Designing a minibinder for a YCII-related domain-containing protein

The target is a YCII-related domain-containing protein, possibly a single domain of it.

Target sequence: MNQYLITAYDFTDEHALERRMAIRPHHLDGASALKANGNFILGGAMLNDEGKMIGSTMVLQFETEEELEAWKQGEPYITQKVWETVDVKPFKVATVS

Starting binder: SELTGEEFISLQEELFGPVYEELVEAMKEAGDDEEEFVEQYRSKFSRLAEFAELYFDTGEADQEDLFDAYYELMDLIKEAVEENGLDKSPLFI

Predicted starting complex, target first:
């Protein structure tokens, strides 16, 4: 599978964090479906100095770019304006012995 | 957001309820005292529901109050997941 590093930062308006909290159940349903299909490698929230979520980092894998694009089109954090910026880079998970 | 406190809490119950039930079952199978965890979960979820009402419905709480309650519940669940060996990594994205 092709591996991708996703780095996304949230919107910063006064309602941005409430959107994240409201949409998070749907985002996590999507992450669980990715895991069941073998597409999810890791993920986590990026935190500010106060320990609050300001964005997300994910490492995903797909057989095709079409599958990656389908994920982007259906990702609730993208479609419901939780993530303001989304950067996707080709990636390779390292093996550490 | 146009959410009510009840709508917000329904979404959080959908998210946390299944993992809470799985944790309680895992603790019972291990012979652990699940009653303390059940009491802590109920207390923290009730606090979250209180602040959701105060934030979304009445405006008497600010976003910080809601966040603090949300993160307290998340921390309880995260610790319990780790202690019981469950793989709920997506839950913390």

All structures and binding changes here are computational predictions, not observations.

1. The first mutant changes the binder's Q to F at position 12 and F to W at 16, both in helix 1, and D to Y at loop position 87. Q12 hydrogen-bonds to the backbone of target M21, F16 grazes target R24, and D87 forms a salt bridge with target K35. The mutant is predicted to underperform the starting design. It has no reliable pose, perhaps because two polar links are removed together.

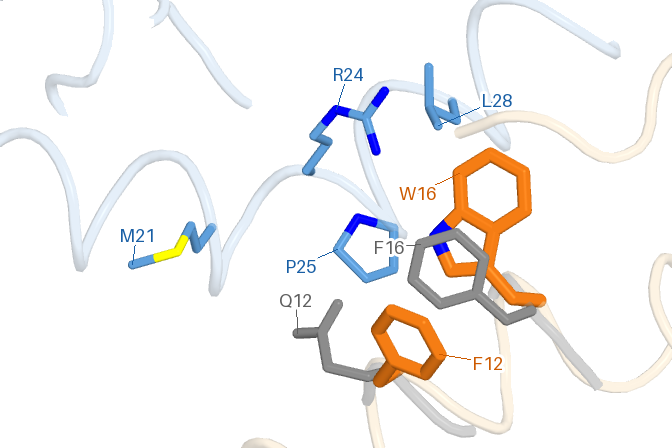
Q to F at 12 and F to W at 16, overlaid on the earlier pose near target M21, R24, P25 and L28, with old side chains gray, new ones orange and target residues blue. Each close-up shows one of several predicted models, with close polar atoms joined by dashes; the text goes by what most predictions agree on, which may be fewer bonds.

2. L to Y at position 11 replaces a helix 1 residue resting on target A22. Predicted binding is maintained, and the starting design remains the current lead. The ring also rests on A22, and small gains and losses in packing elsewhere seem to cancel.

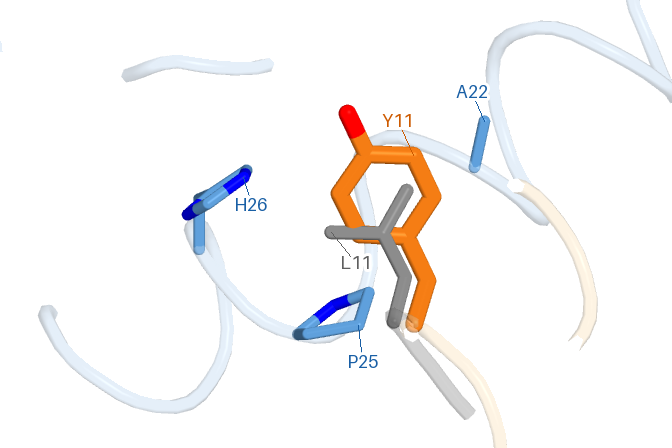
L to Y at 11, near target A22, P25 and H26.

3. This mutant combines F to V at position 56 in helix 2 with E to R at 64 and M to Y at 74 in helix 3. F56 packs against target E18, E64 has no lasting contact, and M74 lies against target R24 and M53. The combination is computed to harm binding. No trustworthy pose emerges, so the cause cannot be located.

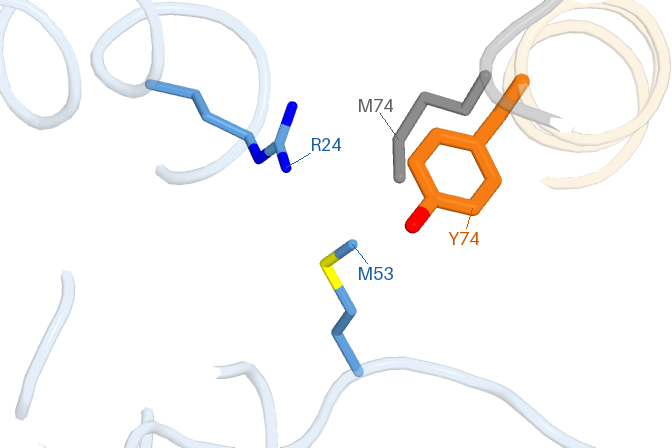
M to Y at 74, near target R24 and M53.

4. L to Q at position 66 in helix 3 comes with D to E at 87. L66 touches target M21, and D87 pairs with target K35. The mutant shows reduced predicted binding. Its placement is uncertain; a polar amide may suit methionine poorly, or the longer acid may misalign the salt bridge.

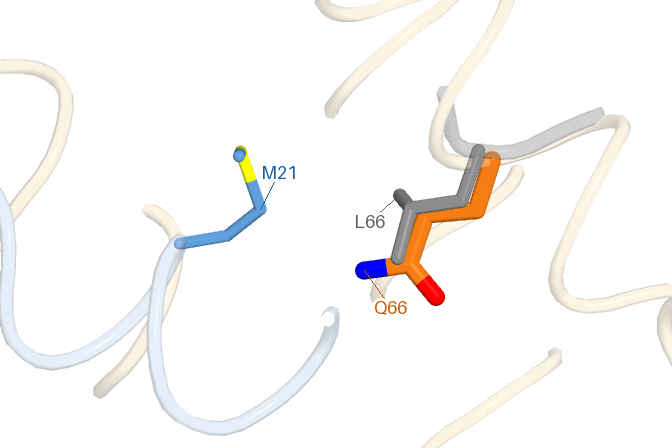
L to Q at 66, near target M21.

5. F to R at position 8 in helix 1 is paired with L to F at loop position 91. F8 packs against target M21, while L91 hydrogen-bonds through its backbone to target R24. The model suggests a worse binder. It finds no convincing pose, possibly because a charge replaces a ring beside the nonpolar M21.

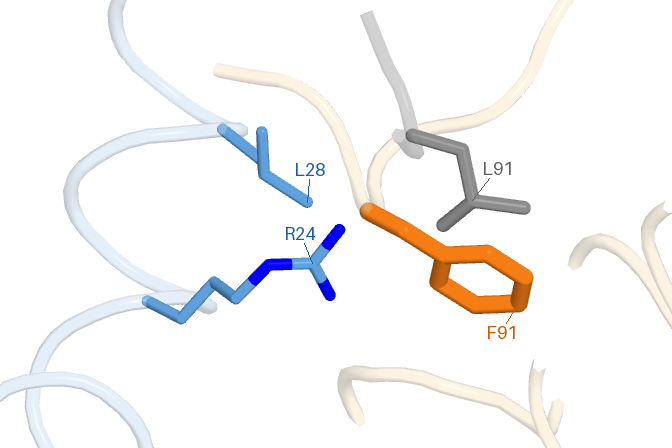
L to F at 91, overlaid on the earlier pose near target R24 and L28.

6. L to Y at position 11 returns, with R to D at 42 in helix 2 and P to V at loop position 90. L11 touches target A22, R42 has no lasting contact, and P90 touches target F40. The mutant is predicted to outbind the current lead and replaces it. Y11 and V90 keep those partners, D42 stays off the interface, and binder Q63 gains a hydrogen bond to target E18. Since Y11 alone is neutral, the gain probably involves V90 or D42.

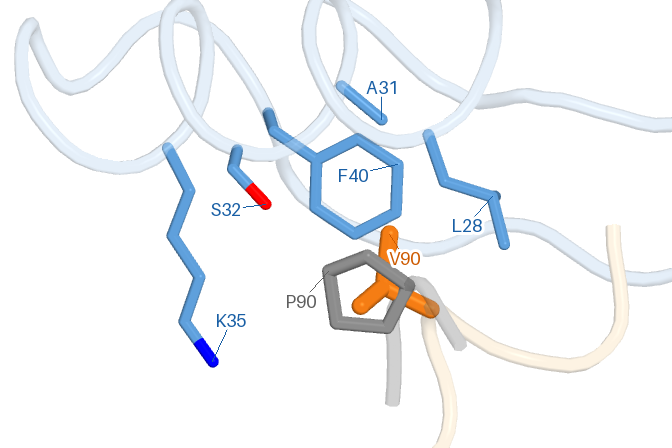
P to V at 90, near target L28, A31, S32, K35 and F40.

7. K to E at position 28 in helix 1 accompanies D to E at loop position 62. Neither original residue steadily touches the target. Binding is expected to hold level, and the current lead stays. The replacements make no steady contact either, which likely explains the tie.

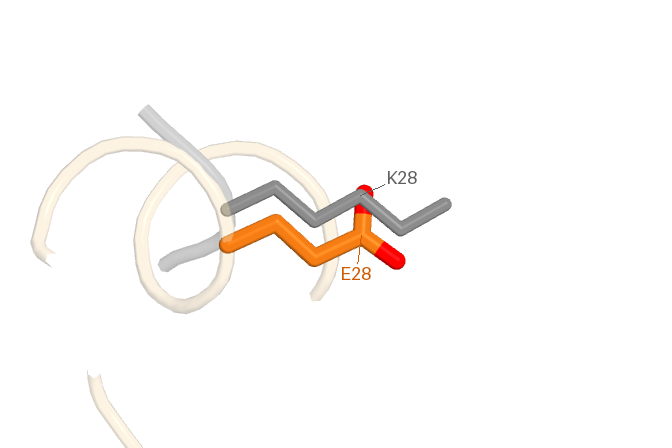
K to E at 28, with no target residue close enough to draw.

8. F to N at position 67 replaces a helix 3 ring lying across target L17, E18 and M21. The mutation is predicted to be harmful. The binder no longer has a dependable pose, suggesting that a small polar amide cannot replace this broad nonpolar contact.

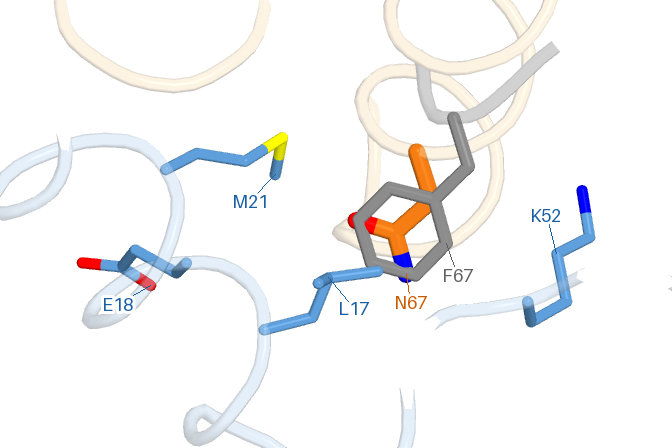
F to N at 67, near target L17, E18, M21 and K52.

9. L to F at position 91 now appears alone, where the backbone bonds to target R24. The mutant shows essentially unchanged computed binding and is not kept. That bond survives, as suits a main-chain contact, though binder F92 loses its backbone bond to target A45. This tolerance casts suspicion on R8 in mutant 5, although the background differs.

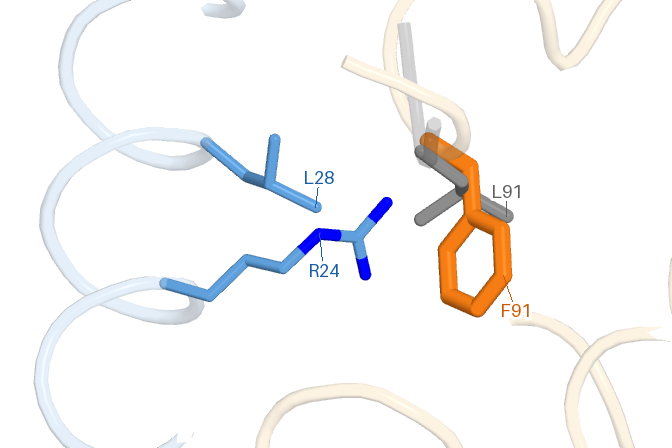
L to F at 91, near target R24 and L28.

10. Y to I at position 70 alters a helix 3 residue that packs against target M21 and hydrogen-bonds to target R24. The prediction is a weaker binder. I70 still touches M21 but has no hydroxyl to offer R24, and binder Q63 loses its bond to target E18. Nonpolar packing alone seems insufficient here.

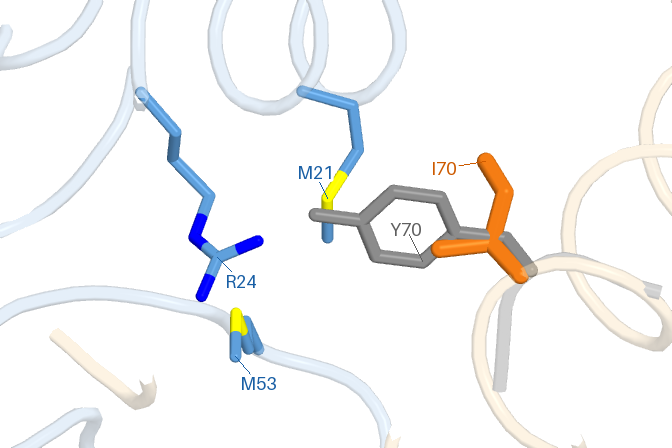
Y to I at 70, near target M21, R24 and M53.

11. K to E at position 28 returns with M to D at 74. Binder K28 has no steady partner, and M74 now touches only target M53. The mutant is predicted to outbind the current lead by a wide margin and takes its place. D74 forms a salt bridge with target R24, while binder Y11 gains packing with target P25 and binder S89 a hydrogen bond to target K35. E28 remains out of contact and was part of a neutral pair earlier, so the salt bridge is the likeliest explanation, though D74 is never tested alone.

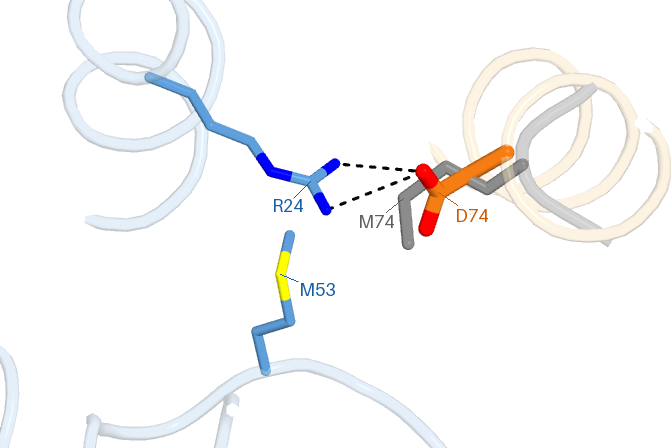
M to D at 74, near target R24 and M53.

12. This mutant has L to E at loop position 3, F to V at 8 and L to M at 15 in helix 1. L3 brushes target A22, F8 touches target M21, and L15 covers target R24, P25 and L28. Predicted binding is sharply reduced. No credible pose remains; losing the F8 ring may contribute, but the three effects cannot be separated.

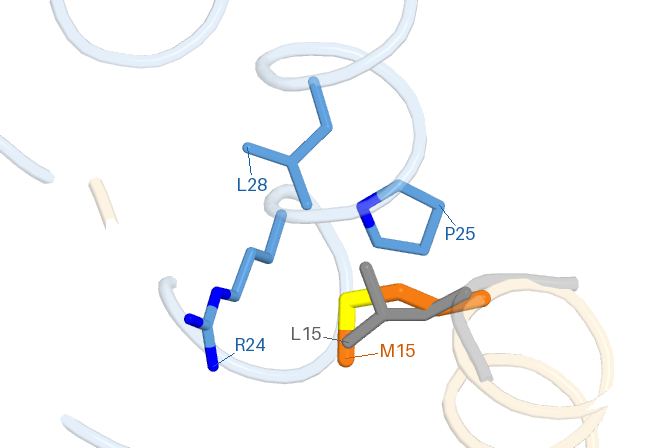
L to M at 15, near target R24, P25 and L28.

13. F to L at position 8 and Y to T at 11 join Y to R at 55 in helix 2. F8 meets target M21, Y11 spans target A22, P25 and H26, and Y55 packs against and hydrogen-bonds to target E18. Together they are computed to be very harmful. The pose is unresolved, plausibly because three aromatic contacts go at once.

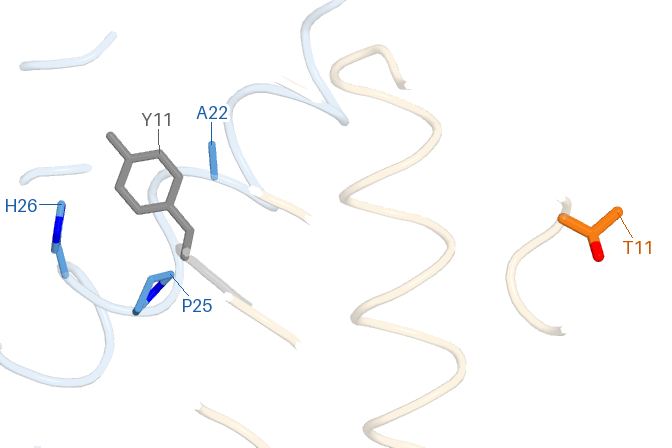
Y to T at 11, overlaid on the earlier pose near target A22, P25 and H26.

14. L to Q at position 15 changes the residue covering target R24, P25 and L28. The mutant shows weaker modelled binding. Q15 reaches the same three residues, so the likely cost is chemical: a polar amide sits against nonpolar proline and leucine.

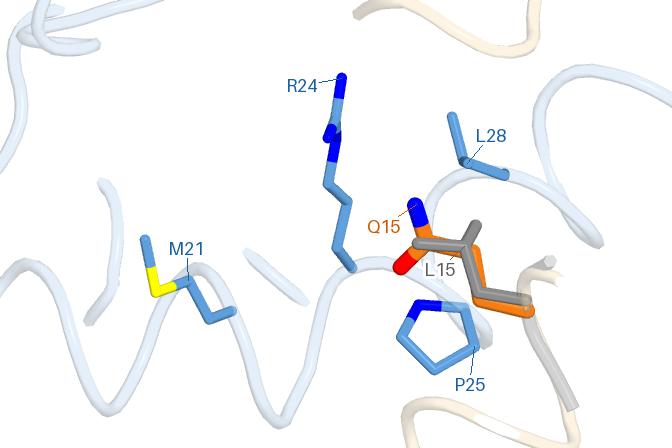
L to Q at 15, near target M21, R24, P25 and L28.

15. L to F at position 15 alters the same contact with target R24, P25 and L28. This is predicted to be a better binder and becomes the current lead. F15 keeps all three partners and binder V90 gains contact with target L28, although binder L91 loses its bond to target R24 and binder I93 its contact with target F40. The broad ring probably covers this patch more fully than leucine.

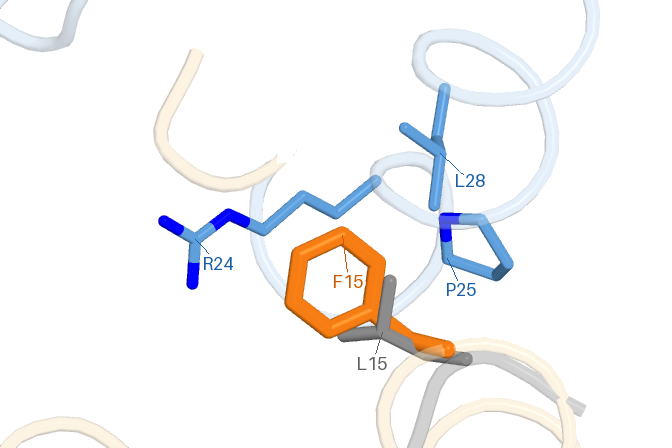
L to F at 15, near target R24, P25 and L28.

16. Y to W at position 11 enlarges the ring spanning target A22, P25 and H26. The mutant is predicted to fall far short of the current lead. W11 keeps A22 and H26, but both it and binder E14 lose target P25, and binder F56 loses target E18. The bulkier ring may disturb how the helices sit.

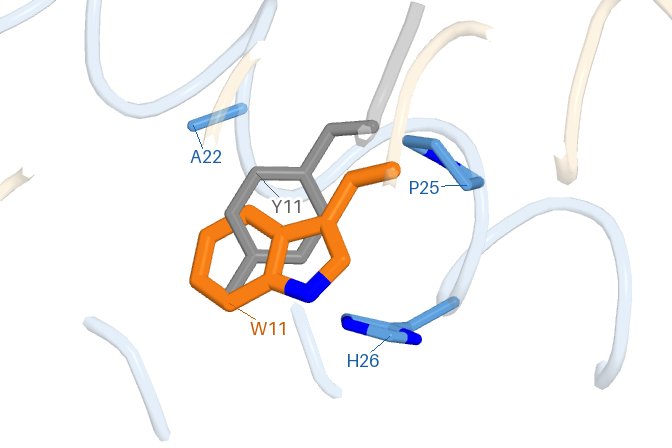
Y to W at 11, near target A22, P25 and H26.

17. This mutant carries F to L at position 16, D to E at 74 and V to L at 90. F16 grazes target R24, D74 pairs with it, and V90 nestles among target L28, A31, K35 and F40. Binding is expected to drop greatly. E74 keeps the salt bridge, but L16 has no steady contact and L90 only skims L28. Binder Y11 also loses target P25 and H26, and binder S89 its bond to target K35. Poor fit at 90 is a plausible cause, though not an isolated one.

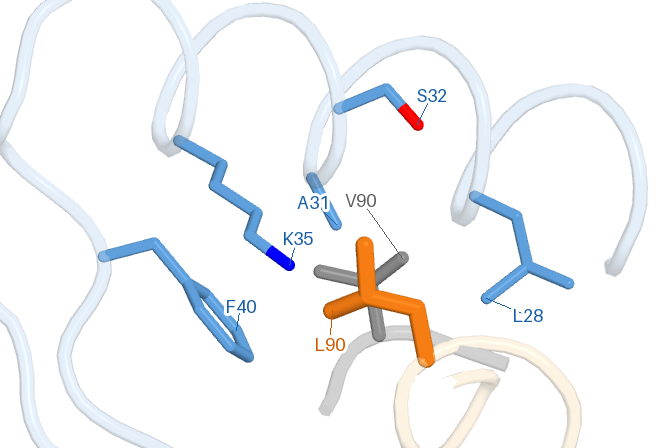
V to L at 90, near target L28, A31, S32, K35 and F40.

The best design is mutant 15, predicted to bind far better than the start. It carries Y11, F15, E28, D42, D74 and V90.

Final binder: SELTGEEFISYQEEFFGPVYEELVEAMEEAGDDEEEFVEQYDSKFSRLAEFAELYFDTGEADQEDLFDAYYELDDLIKEAVEENGLDKSVLFI

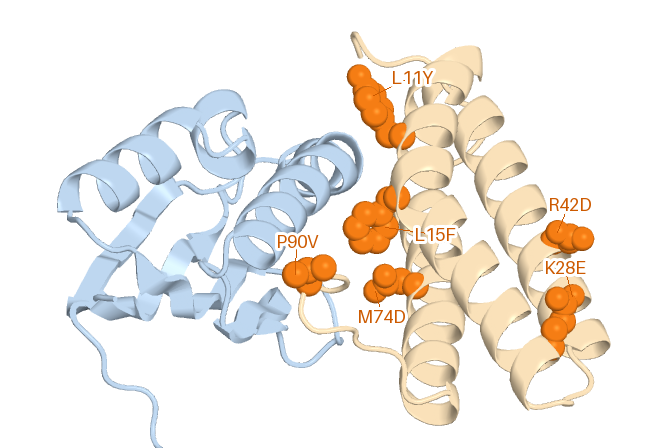
The final complex, with the target pale blue, the binder pale orange and side chains that differ from the start as orange spheres.

The predictions favor aromatic cover along the target's helical surface from L17 to L28. Binder F8, F67, Y70 and Y71 surround target M21, Y55 and F56 meet target E18, Y11 spans target A22, P25 and H26, and F15 covers target P25 and L28. They also favor polar partners for the target's basic residues: binder D74 and the Y70 hydroxyl for R24, and binder D87 and S89 for K35. Near the binder's tail, a compact V90 fits beside target F40, while F92 and I93 supply backbone hydrogen bonds.

The clearest things to avoid are polar amides at binder positions 15 and 67, isoleucine in place of Y70, and tryptophan at 11. Replacing F8 or D87, or enlarging V90, also looks risky, but that evidence comes only from combined mutations.